# Walking a nanobody across an arginine-rich face

The target is RNA 2',3'-cyclic phosphodiesterase from *Thermicanus*, a member of the 2H phosphoesterase family. The binder is a nanobody, a single antibody domain that reaches its target mainly through three loops, CDR1 to CDR3. Residues are numbered sequentially along each chain shown.

Target: MQDKKARVFIAIPFPGDQRPLISSWMEKAKKKIPFKRWVHQDDLHITLQFLGDTPAELLPSVRKKLHLLVQENPPFSLLLTGLGFFGKKEAPRVLWGAVDGVDGAFKQLLTLRQKVVQLMGEIGFQPEERPYRPHLTLARHYMEGEAPFPPLHELERGKRGIPPFPASKEVPLPFLVNEIVLYKTHFGQTPMYEVLDRFPLRGPASPHQYFNAKPS

Starting nanobody: QVQLQESGGGLVQAGGSLRLSCAASGSISSDSIMGWYRQAPGKEREFVAGINTDGDTDYADSVKGRFTISRDNAKNTVYLQMNSLKPEDTAVYYCAVLALVVDKDGNTPYDEDLYWGQGTQVTVSS

Predicted starting complex, target first:
């Protein structure tokens, strides 16, 4: 049977060796904070661009563009700096890990995303018009009718019987960005995302960004 | 806000049929996937069937040939025709939608959300 489309997006995977730290916090938090869905640790990522239902014959062109992109873009380190949310304060739609960087790394992330969007535009994908706000999604859809969602600083500092989130502005959690990934979404799976291809960043290294990463 | 309303559950004897429906309201993108999951007592929620706006379908192996998913794009409604029901099909059936959600301030387009309904009980007696 000719499969005609794959539902795909381009993202930075959260590093595999740091996923258990985030997952351990999520397992404790989900017992106290009633979101309908918590992200599986192997689905942790920072989206660069959602491509949607993509014809299978277009995937070689996507791969070619991403392969060329990574030859000019070096690895770098980002920071998790706490928590944030999207939606209503008392019942957020999304809980996320806040992303930042030092010494130009956040600008390097924004530039990398801009280049992805431009290259995808060259093969017919519509550019995203909304402001880009990079984040690490942790949970979705706070249950309405429950107690109001607590202040973020209480979750970050480890109140309500939940351990502190592994990252804050005071003690940020560095993580390495050394690849981008083309993911396929599977409606019926957990973890939901299949890696179709990995694209290691191969460009010349910035002298200040790669070597400033701190392991957790 | 996406709202999902299931209907059509109930009690049926083995070998019987039921038809579930689920209407989605709210702001979802036109390229959504709609479908069904189920959860039996003491078990994890499992995928049953899914359908995209082009009518492409996917089924769990345990229901292939017995269940048929369909959708009405104009009504944002998904249906599950369940034939030849077995006692092991007994579960709460949840409508699900995977879509980009466009809210009033436009801050959510980076990735898709998976939404769930409240569920409807299907009980198949032997």
């Amino acid at each position: 049977m000719q499969d005609k489309k794959a539902r795909v997006f381009i993202a930075i995977p959260f590093p595999g060796d740091q996923r258990p730290l985030i997952s351990s916090w999520m397992e404790k938090a989900k017992k106290k904070i009633p979101f309908k869905r918590w992200v599986h640790q192997d689905d942790l990522h920072i989206t660069l661009q959602f491509l949607g239902d993509t014809p299978a014959e277009l995937l070689p062109s996507v791969r070619k563009k991403l392969h060329l992109l990574v030859q000019e873009n070096p690895p770098f380190s980002l920071l998790l700096t706490g928590l944030g949310f999207f939606g209503k304060k008392e019942a957020p739609r999304v809980l996320w890990g806040a992303v930042d960087g030092v010494d130009g790394a956040f600008k390097q992330l924004l530039t990398l995303r801009q280049k992805v969007v431009q290259l995808m535009g060259e093969i017919g994908f519509q550019p995203e018009e909304r402001p880009y706000r990079p984040h690490l999604t942790l949970a979705r859809h706070y249950m309405e009718g429950e107690a109001p969602f607590p202040p973020l600083h209480e979750l970050e500092r480890g109140k309500r019987g939940i351990p502190p989130f592994p990252a804050s502005k005071e003690v940020p959690l560095p993580f390495l960005v050394n690849e981008i990934v083309l993911y396929k979404t599977h409606f019926g799976q957990t973890p939901m995302y299949e890696v179709l291809d990995r694209f290691p960043l191969r460009g010349p290294a910035s002298p200040h960004q790669y070597f400033n990463a701190k392991p957790s | 806000q996406v709202q999902l309303q299931e209907s059509g559950g109930g009690l049926v004897q083995a070998g019987g049929s039921l038809r579930l429906s689920c209407a989605a309201s709210g702001s979802i993108s036109s390229d959504s996937i709609m479908g069904w999951y189920r959860q039996a007592p003491g078990k994890e929620r499992e995928f049953v069937a899914g359908i995209n706006t082009d009518g492409d379908t996917d089924y769990a192996d345990s229901v292939k040939g017995r269940f048929t998913i369909s959708r009405d794009n104009a009504k944002n409604t998904v249906y599950l025709q369940m034939n030849s029901l077995k006692p092991e099909d007994t579960a709460v059936y949840y409508c699900a939608v995977l879509a980009l959600v466009v809210d009033k301030d436009g801050n959510t387009p980076y990735d898709e959300d998976l939404y769930w309904g409240q569920g409807t009980q299907v009980t198949v007696s032997s």

The structures and the verdicts alike are computed: each call on binding derives from how a predicted interface scores, and nothing here is measured.

In its modelled pose, the starting design lays a long CDR3 over a target surface rich in arginine. The binder's Asp111 and Asp113 form salt bridges with the target's Arg140, and Asp113 also pairs with Arg93. Glu112 pairs with Arg7, as does Asp31 in CDR1. Between these charges sits a greasy patch: Ile33, Phe47, Ala96, Leu98 and Leu114 all lean on the target's Phe187, while Leu100 covers Phe50. In CDR2, Asp54 pairs with the target's Lys5.

Each mutant below starts from the current lead, which changes only when a mutant is predicted to do better.

## 1. S32R and D113L

This mutant makes one swap in CDR1 and one in CDR3. The entry for the pair lists a strongly unfavorable predicted effect on binding, so the starting design remains the current lead. Ser32 only grazes the target's Arg7, while Asp113 holds salt bridges to Arg93 and Arg140 and rests against His141. With both swaps, the model finds no placement it can trust. Leucine has no charge to offer the two arginines, which may be part of the problem, but the swaps were not separated.

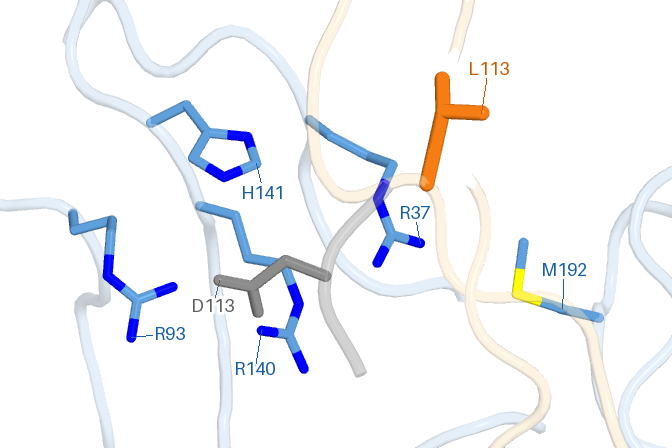
Close-up of D113L laid onto the earlier design's pose, with the old side chain gray, the new one orange, and the target's Arg37, Arg93, Arg140, His141 and Met192 blue. Here and below, any dashes link polar atoms that lie close in one sampled model; the text follows the consensus of the predictions, so the two can differ.

## 2. S32N

This single swap revisits CDR1. S32N against the current lead: predicted to be stronger, and it becomes the new lead. Asn32 still just grazes the target's Arg7, as serine did. The visible change is next door, where the binder's Asp31 now hydrogen-bonds to the backbone of the target's Asp53, despite the two like charges sitting close together. Why asparagine should bring this about is not clear from the contacts.

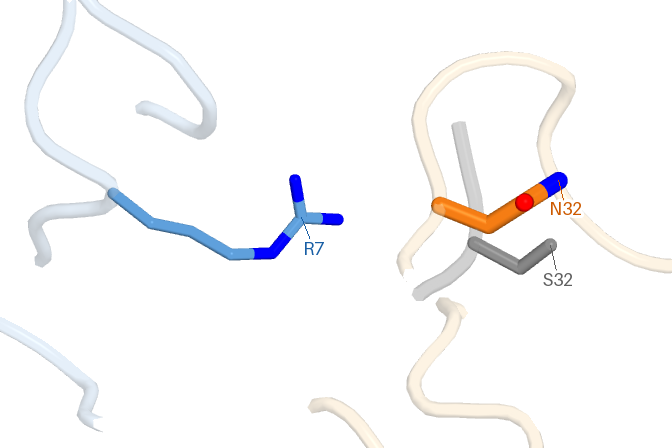
Close-up of S32N beside the target's Arg7.

## 3. G35P and D111E

One swap falls at the end of CDR1, the other in CDR3. Predicted binding by this mutant trails that of the current lead by a wide margin, and the lead stays. Glu111 keeps the negative charge and the salt bridge to the target's Arg140, but trades a hydrogen bond with Thr47 for contacts with His135. Pro35 now rests on Phe187, yet the binder's Ala96 loses its hold on that same residue, and Leu98 and Asn107 lose packing too. Proline's rigidity may disturb the loops, though the pair leaves this unproven.

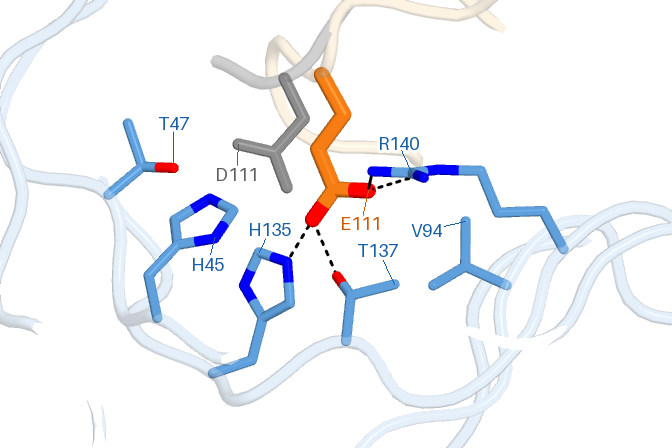
Close-up of D111E with the target's His45, Thr47, Val94, His135, Thr137 and Arg140.

## 4. G35S, D56N and D111R

These swaps touch all three CDRs. With them, the binder may well bind the target far less avidly, by the model's reckoning; the lead is unchanged. In the lead, Asp111 pairs with the target's Arg140 and hydrogen-bonds to Thr47 and Thr137, while Gly35 and Asp56 make only slight contacts. The mutant has no dependable pose. Arginine at 111 would set positive against positive, a likely contributor, although three swaps came together.

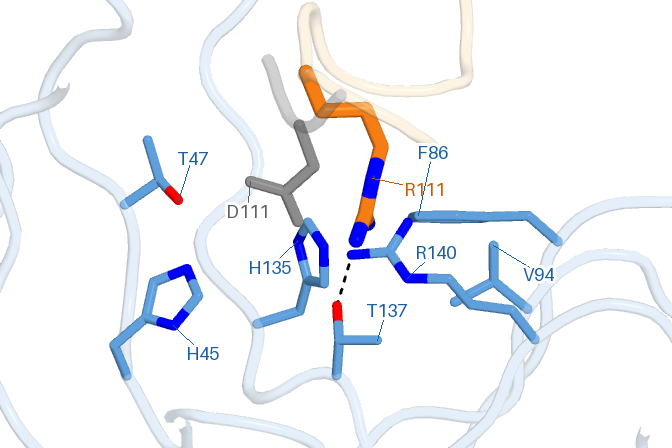
Close-up of D111R with the target's His45, Thr47, Phe86, Val94, His135, Thr137 and Arg140.

## 5. D54E, L100A and N107G

One CDR2 swap joins two in CDR3. From what the model says, this mutant likely diminishes binding greatly, and the lead holds. Glu54 preserves the salt bridge to the target's Lys5. Ala100, however, only skims Phe50, where leucine packed firmly, and Gly107 loses the packing on Phe86 while keeping a backbone hydrogen bond to Arg133. The loss of side-chain surface at 100 and 107 is a reasonable suspect, with the share of each unknown.

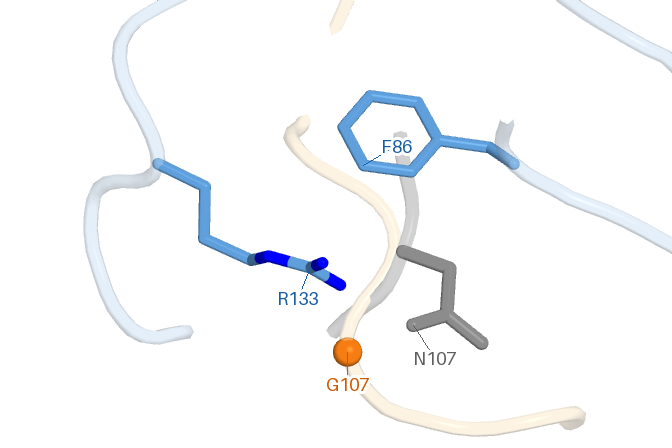
Close-up of N107G with the target's Phe86 and Arg133.

## 6. I33V and V102R

One swap is in CDR1, one in CDR3. With both made, binding to the target is predicted to be better, and this mutant becomes the current lead. Val33 keeps the same packing on the target's Arg7 and Phe187 as isoleucine. Arg102 goes from no steady contact to a salt bridge with Glu128, though it also sits near the like-charged Arg130. Asp113 gains a salt bridge to Arg37, while Asp111 loses its hydrogen bond to Thr47. The new charge pairing at 102 plausibly helps, but the swaps were tested only together.

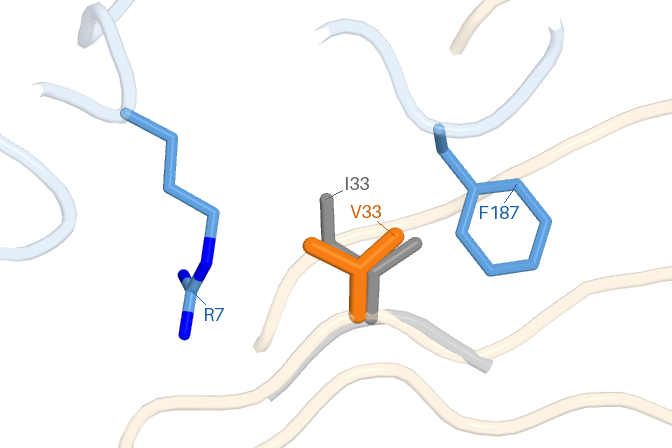
Close-up of I33V with the target's Arg7 and Phe187.

## 7. N32Q and T108Q

Here a longer amide enters CDR1 and another enters CDR3. The entry for this pair lists a strongly unfavorable predicted effect, and the lead stays. Yet Gln32 grazes the target's Arg7 just as asparagine did, and Gln108 keeps the hydrogen bond to Arg93 while adding packing on Phe86. The contacts do not explain the result.

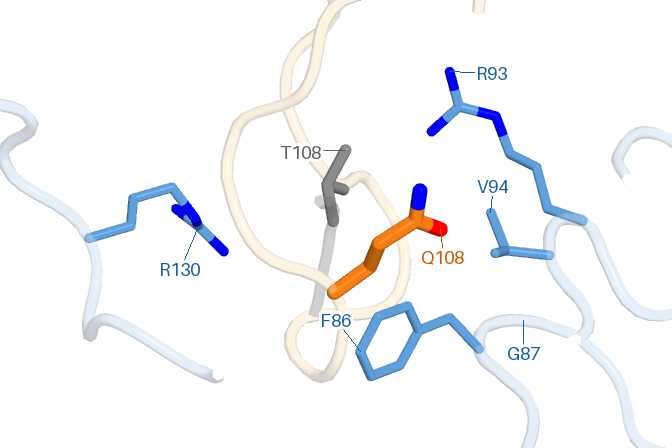
Close-up of T108Q with the target's Phe86, Gly87, Arg93, Val94 and Arg130.

## 8. A99P, R102V and L114D

All three swaps lie in CDR3, and R102V restores the starting residue. This mutant against the current lead: predicted to be much weaker, so nothing carries forward. In the lead, Arg102 pairs with the target's Glu128, Leu114 packs on Arg37 and Phe187, and Ala99 has no steady contact. The mutant yields no reliable pose. Placing a charged aspartate where leucine met Phe187 probably hurts, but the other swaps may share the blame.

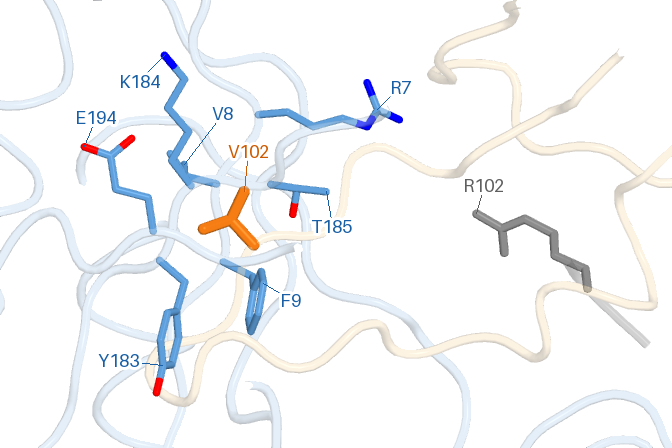
Close-up of R102V laid onto the earlier design's pose, with the target's Arg7, Val8, Phe9, Tyr183, Lys184, Thr185 and Glu194.

## 9. D56L and D111I

Two aspartates, one in CDR2 and one in CDR3, become greasy residues. Predicted binding by this mutant falls far short of the current lead's, which remains in place. The binder takes up a different pose: Leu56 moves from Lys4 to pack on the target's Lys5, Arg7 and Phe187, and Ile111 packs on Phe187 and Met192. New greasy contact is gained, but Asp111's salt bridge to Arg140 is gone, and an uncharged side chain cannot replace it.

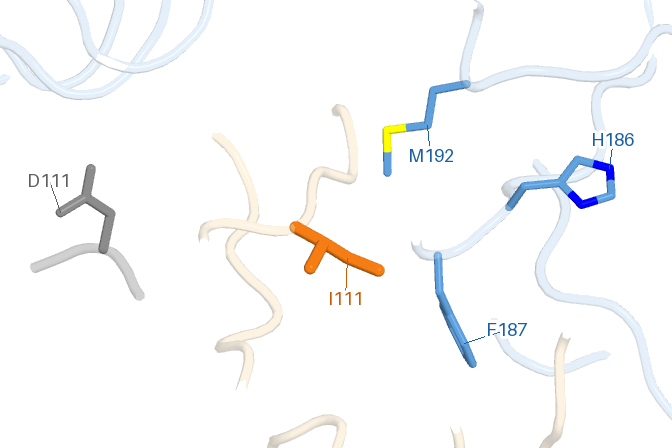
Close-up of D111I, the old binder laid onto the new pose, with the target's His186, Phe187 and Met192.

## 10. L114Y

This CDR3 swap is made alone. With L114Y, the binder may well bind the target less avidly, according to the prediction, and the lead stays. Tyr114 actually gains local contacts, packing on the target's Met192 as well as Arg37 and Phe187 and hydrogen-bonding to the backbone of Gly188. Elsewhere, the binder's Asp103 loses its salt bridge to Arg93, and Trp116 loses its packing on Arg37. The bulkier ring may unsettle its neighbors, at a cost greater than its own gains.

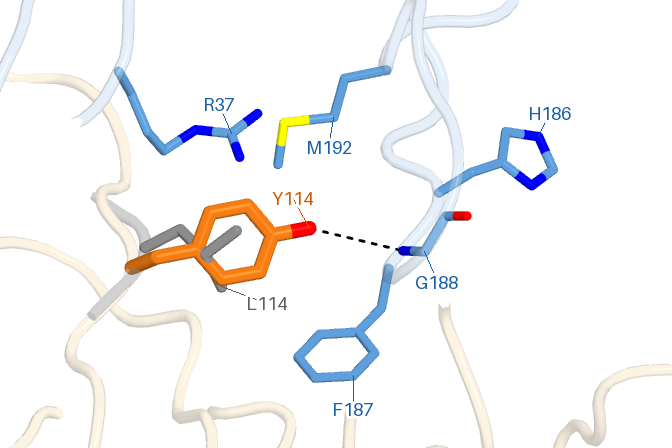
Close-up of L114Y with the target's Arg37, His186, Phe187, Gly188 and Met192.

## 11. G35A and D113N

One swap is in CDR1, one in CDR3. From what the model says, the pair likely diminishes binding severely, and the lead is kept. Asp113 forms salt bridges with the target's Arg37 and Arg140 and hydrogen-bonds to His141; Gly35 merely brushes Phe187. The mutant has no trustworthy pose. Asparagine is close to aspartate in size but carries no charge, so the lost charge is a fair suspect, with G35A not ruled out.

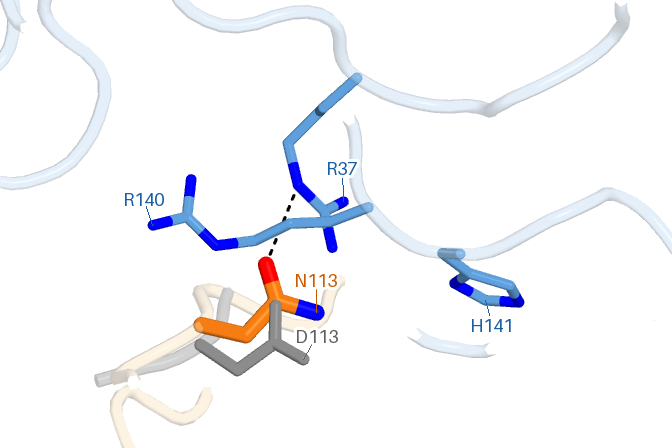
Close-up of D113N with the target's Arg37, Arg140 and His141.

## 12. G50S, D54G and G106S

Two swaps sit in CDR2 and one in CDR3. If they are made together, binding to the target is predicted to be better, and this mutant becomes the current lead. Ser50 now packs on the target's Phe187, which glycine only brushed. Gly54 gives up the salt bridge to Lys5, but also removes a negative charge from beside Asp53. Ser106 stays peripheral, while its neighbors Asp105 and Asn107 gain backbone hydrogen bonds to Arg130 and Arg133. These gains may outweigh the lost salt bridge; which swap matters most is unknown.

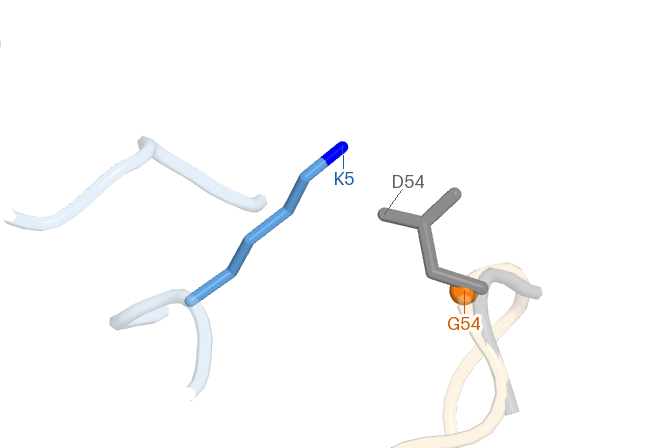
Close-up of D54G beside the target's Lys5.

## 13. N32Y and E112W

An aromatic residue enters CDR1 and another enters CDR3. The entry for this pair lists a strongly unfavorable predicted effect, leaving the lead as it was. Trp112 still packs on the target's Arg7 and Phe50 and adds Gly52, but the salt bridge to Arg7 disappears. In CDR2, Asn52, Asp56 and Thr57 also lose contacts. Tryptophan supplies surface but not the negative charge Arg7 had been paired with, a likely part of the loss.

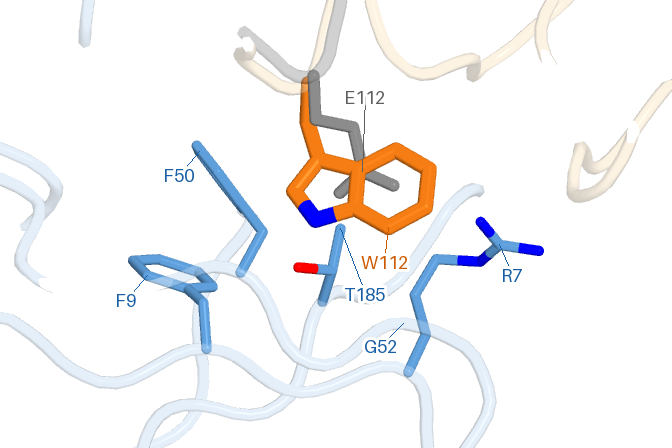
Close-up of E112W with the target's Arg7, Phe9, Phe50, Gly52 and Thr185.

## 14. N32Q, S50Y and Y115S

Each CDR receives one swap. This mutant against the current lead: predicted to be much weaker, so the lead stands. Ser50 packs on the target's Phe187 and Tyr115 on His141, while Asn32 grazes Arg7 and Asp53. The mutant gives no pose worth reading. Tyrosine may be too bulky at 50, and serine offers little surface at 115, but the swaps cannot be told apart.

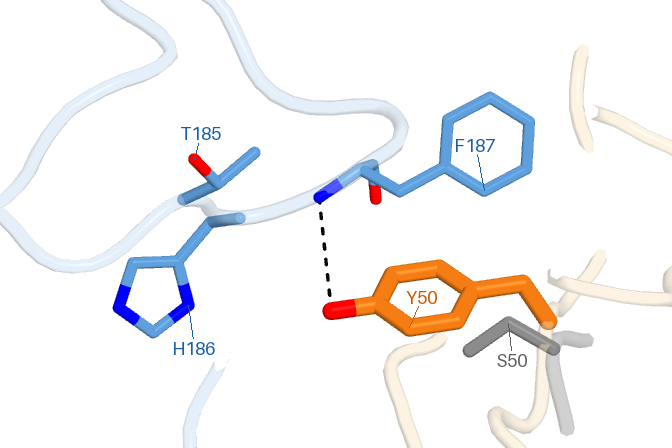
Close-up of S50Y with the target's Thr185, His186 and Phe187.

## 15. N32W, N52Y and T53R

One CDR1 swap joins two in CDR2. Predicted binding by this mutant trails far behind that of the current lead, which is retained. Trp32 gains nothing over asparagine, Tyr52 exchanges firm packing on the target's Asp53 for glancing touches, and Arg53 finds no steady partner. Backbone hydrogen bonds from the binder's Thr57 and Asp105 vanish as well. The added bulk may push CDR2 out of its fit, though no single swap can be blamed.

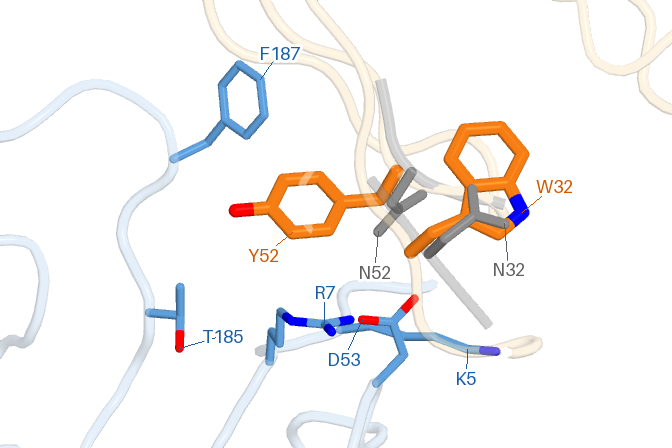
Close-up of N52Y and N32W with the target's Lys5, Arg7, Asp53, Thr185 and Phe187.

## The final design

The best design overall is the mutant from section 12, which also carries S32N, I33V and V102R. It is predicted to bind far better than the starting design, and its modelled interface is confident.

Final nanobody: QVQLQESGGGLVQAGGSLRLSCAASGSISSDNVMGWYRQAPGKEREFVASINTGGDTDYADSVKGRFTISRDNAKNTVYLQMNSLKPEDTAVYYCAVLALVRDKDSNTPYDEDLYWGQGTQVTVSS

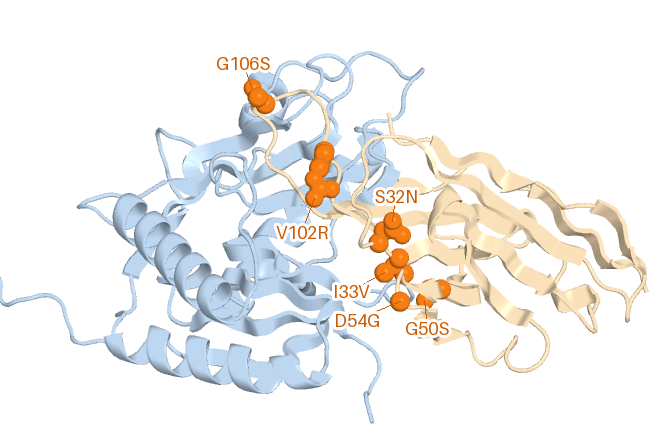
The whole final complex, with the target pale blue, the binder pale orange, and the side chains that differ from the start shown as orange spheres.

## What this target wants from a binder

The predictions favor negative charge facing the target's arginines. Asp111, Glu112 and Asp113 carry this role: every mutant that removed or reversed one of those charges fared far worse, though always with another swap present. Charge alone may not be enough, since the mutant with D111E also fell far behind.

Phe187 calls for compact, mostly greasy neighbors. Valine at 33 and serine at 50 are both in the final design, and leucine is favored at 114, where tyrosine, tested alone, was predicted to be weaker. Leu100 over Phe50 also looks worth keeping.

At 32, asparagine is the one choice backed by a swap made alone; arginine, glutamine, tyrosine and tryptophan appeared only in mutants that did much worse. Gly35 is best left alone for now, as proline, serine and alanine all appeared in poor company.

The salt bridge from position 54 to Lys5 seems dispensable, since the final design lacks it. Arg102 came in with a gain, but its pairing with Glu128 is not among the steady contacts of the final pose, so its value remains uncertain.

Above all, the predictions advise against trading CDR3's acids for greasy, neutral or positive side chains, and against judging a swap by its own new contacts while ignoring what its neighbors lose.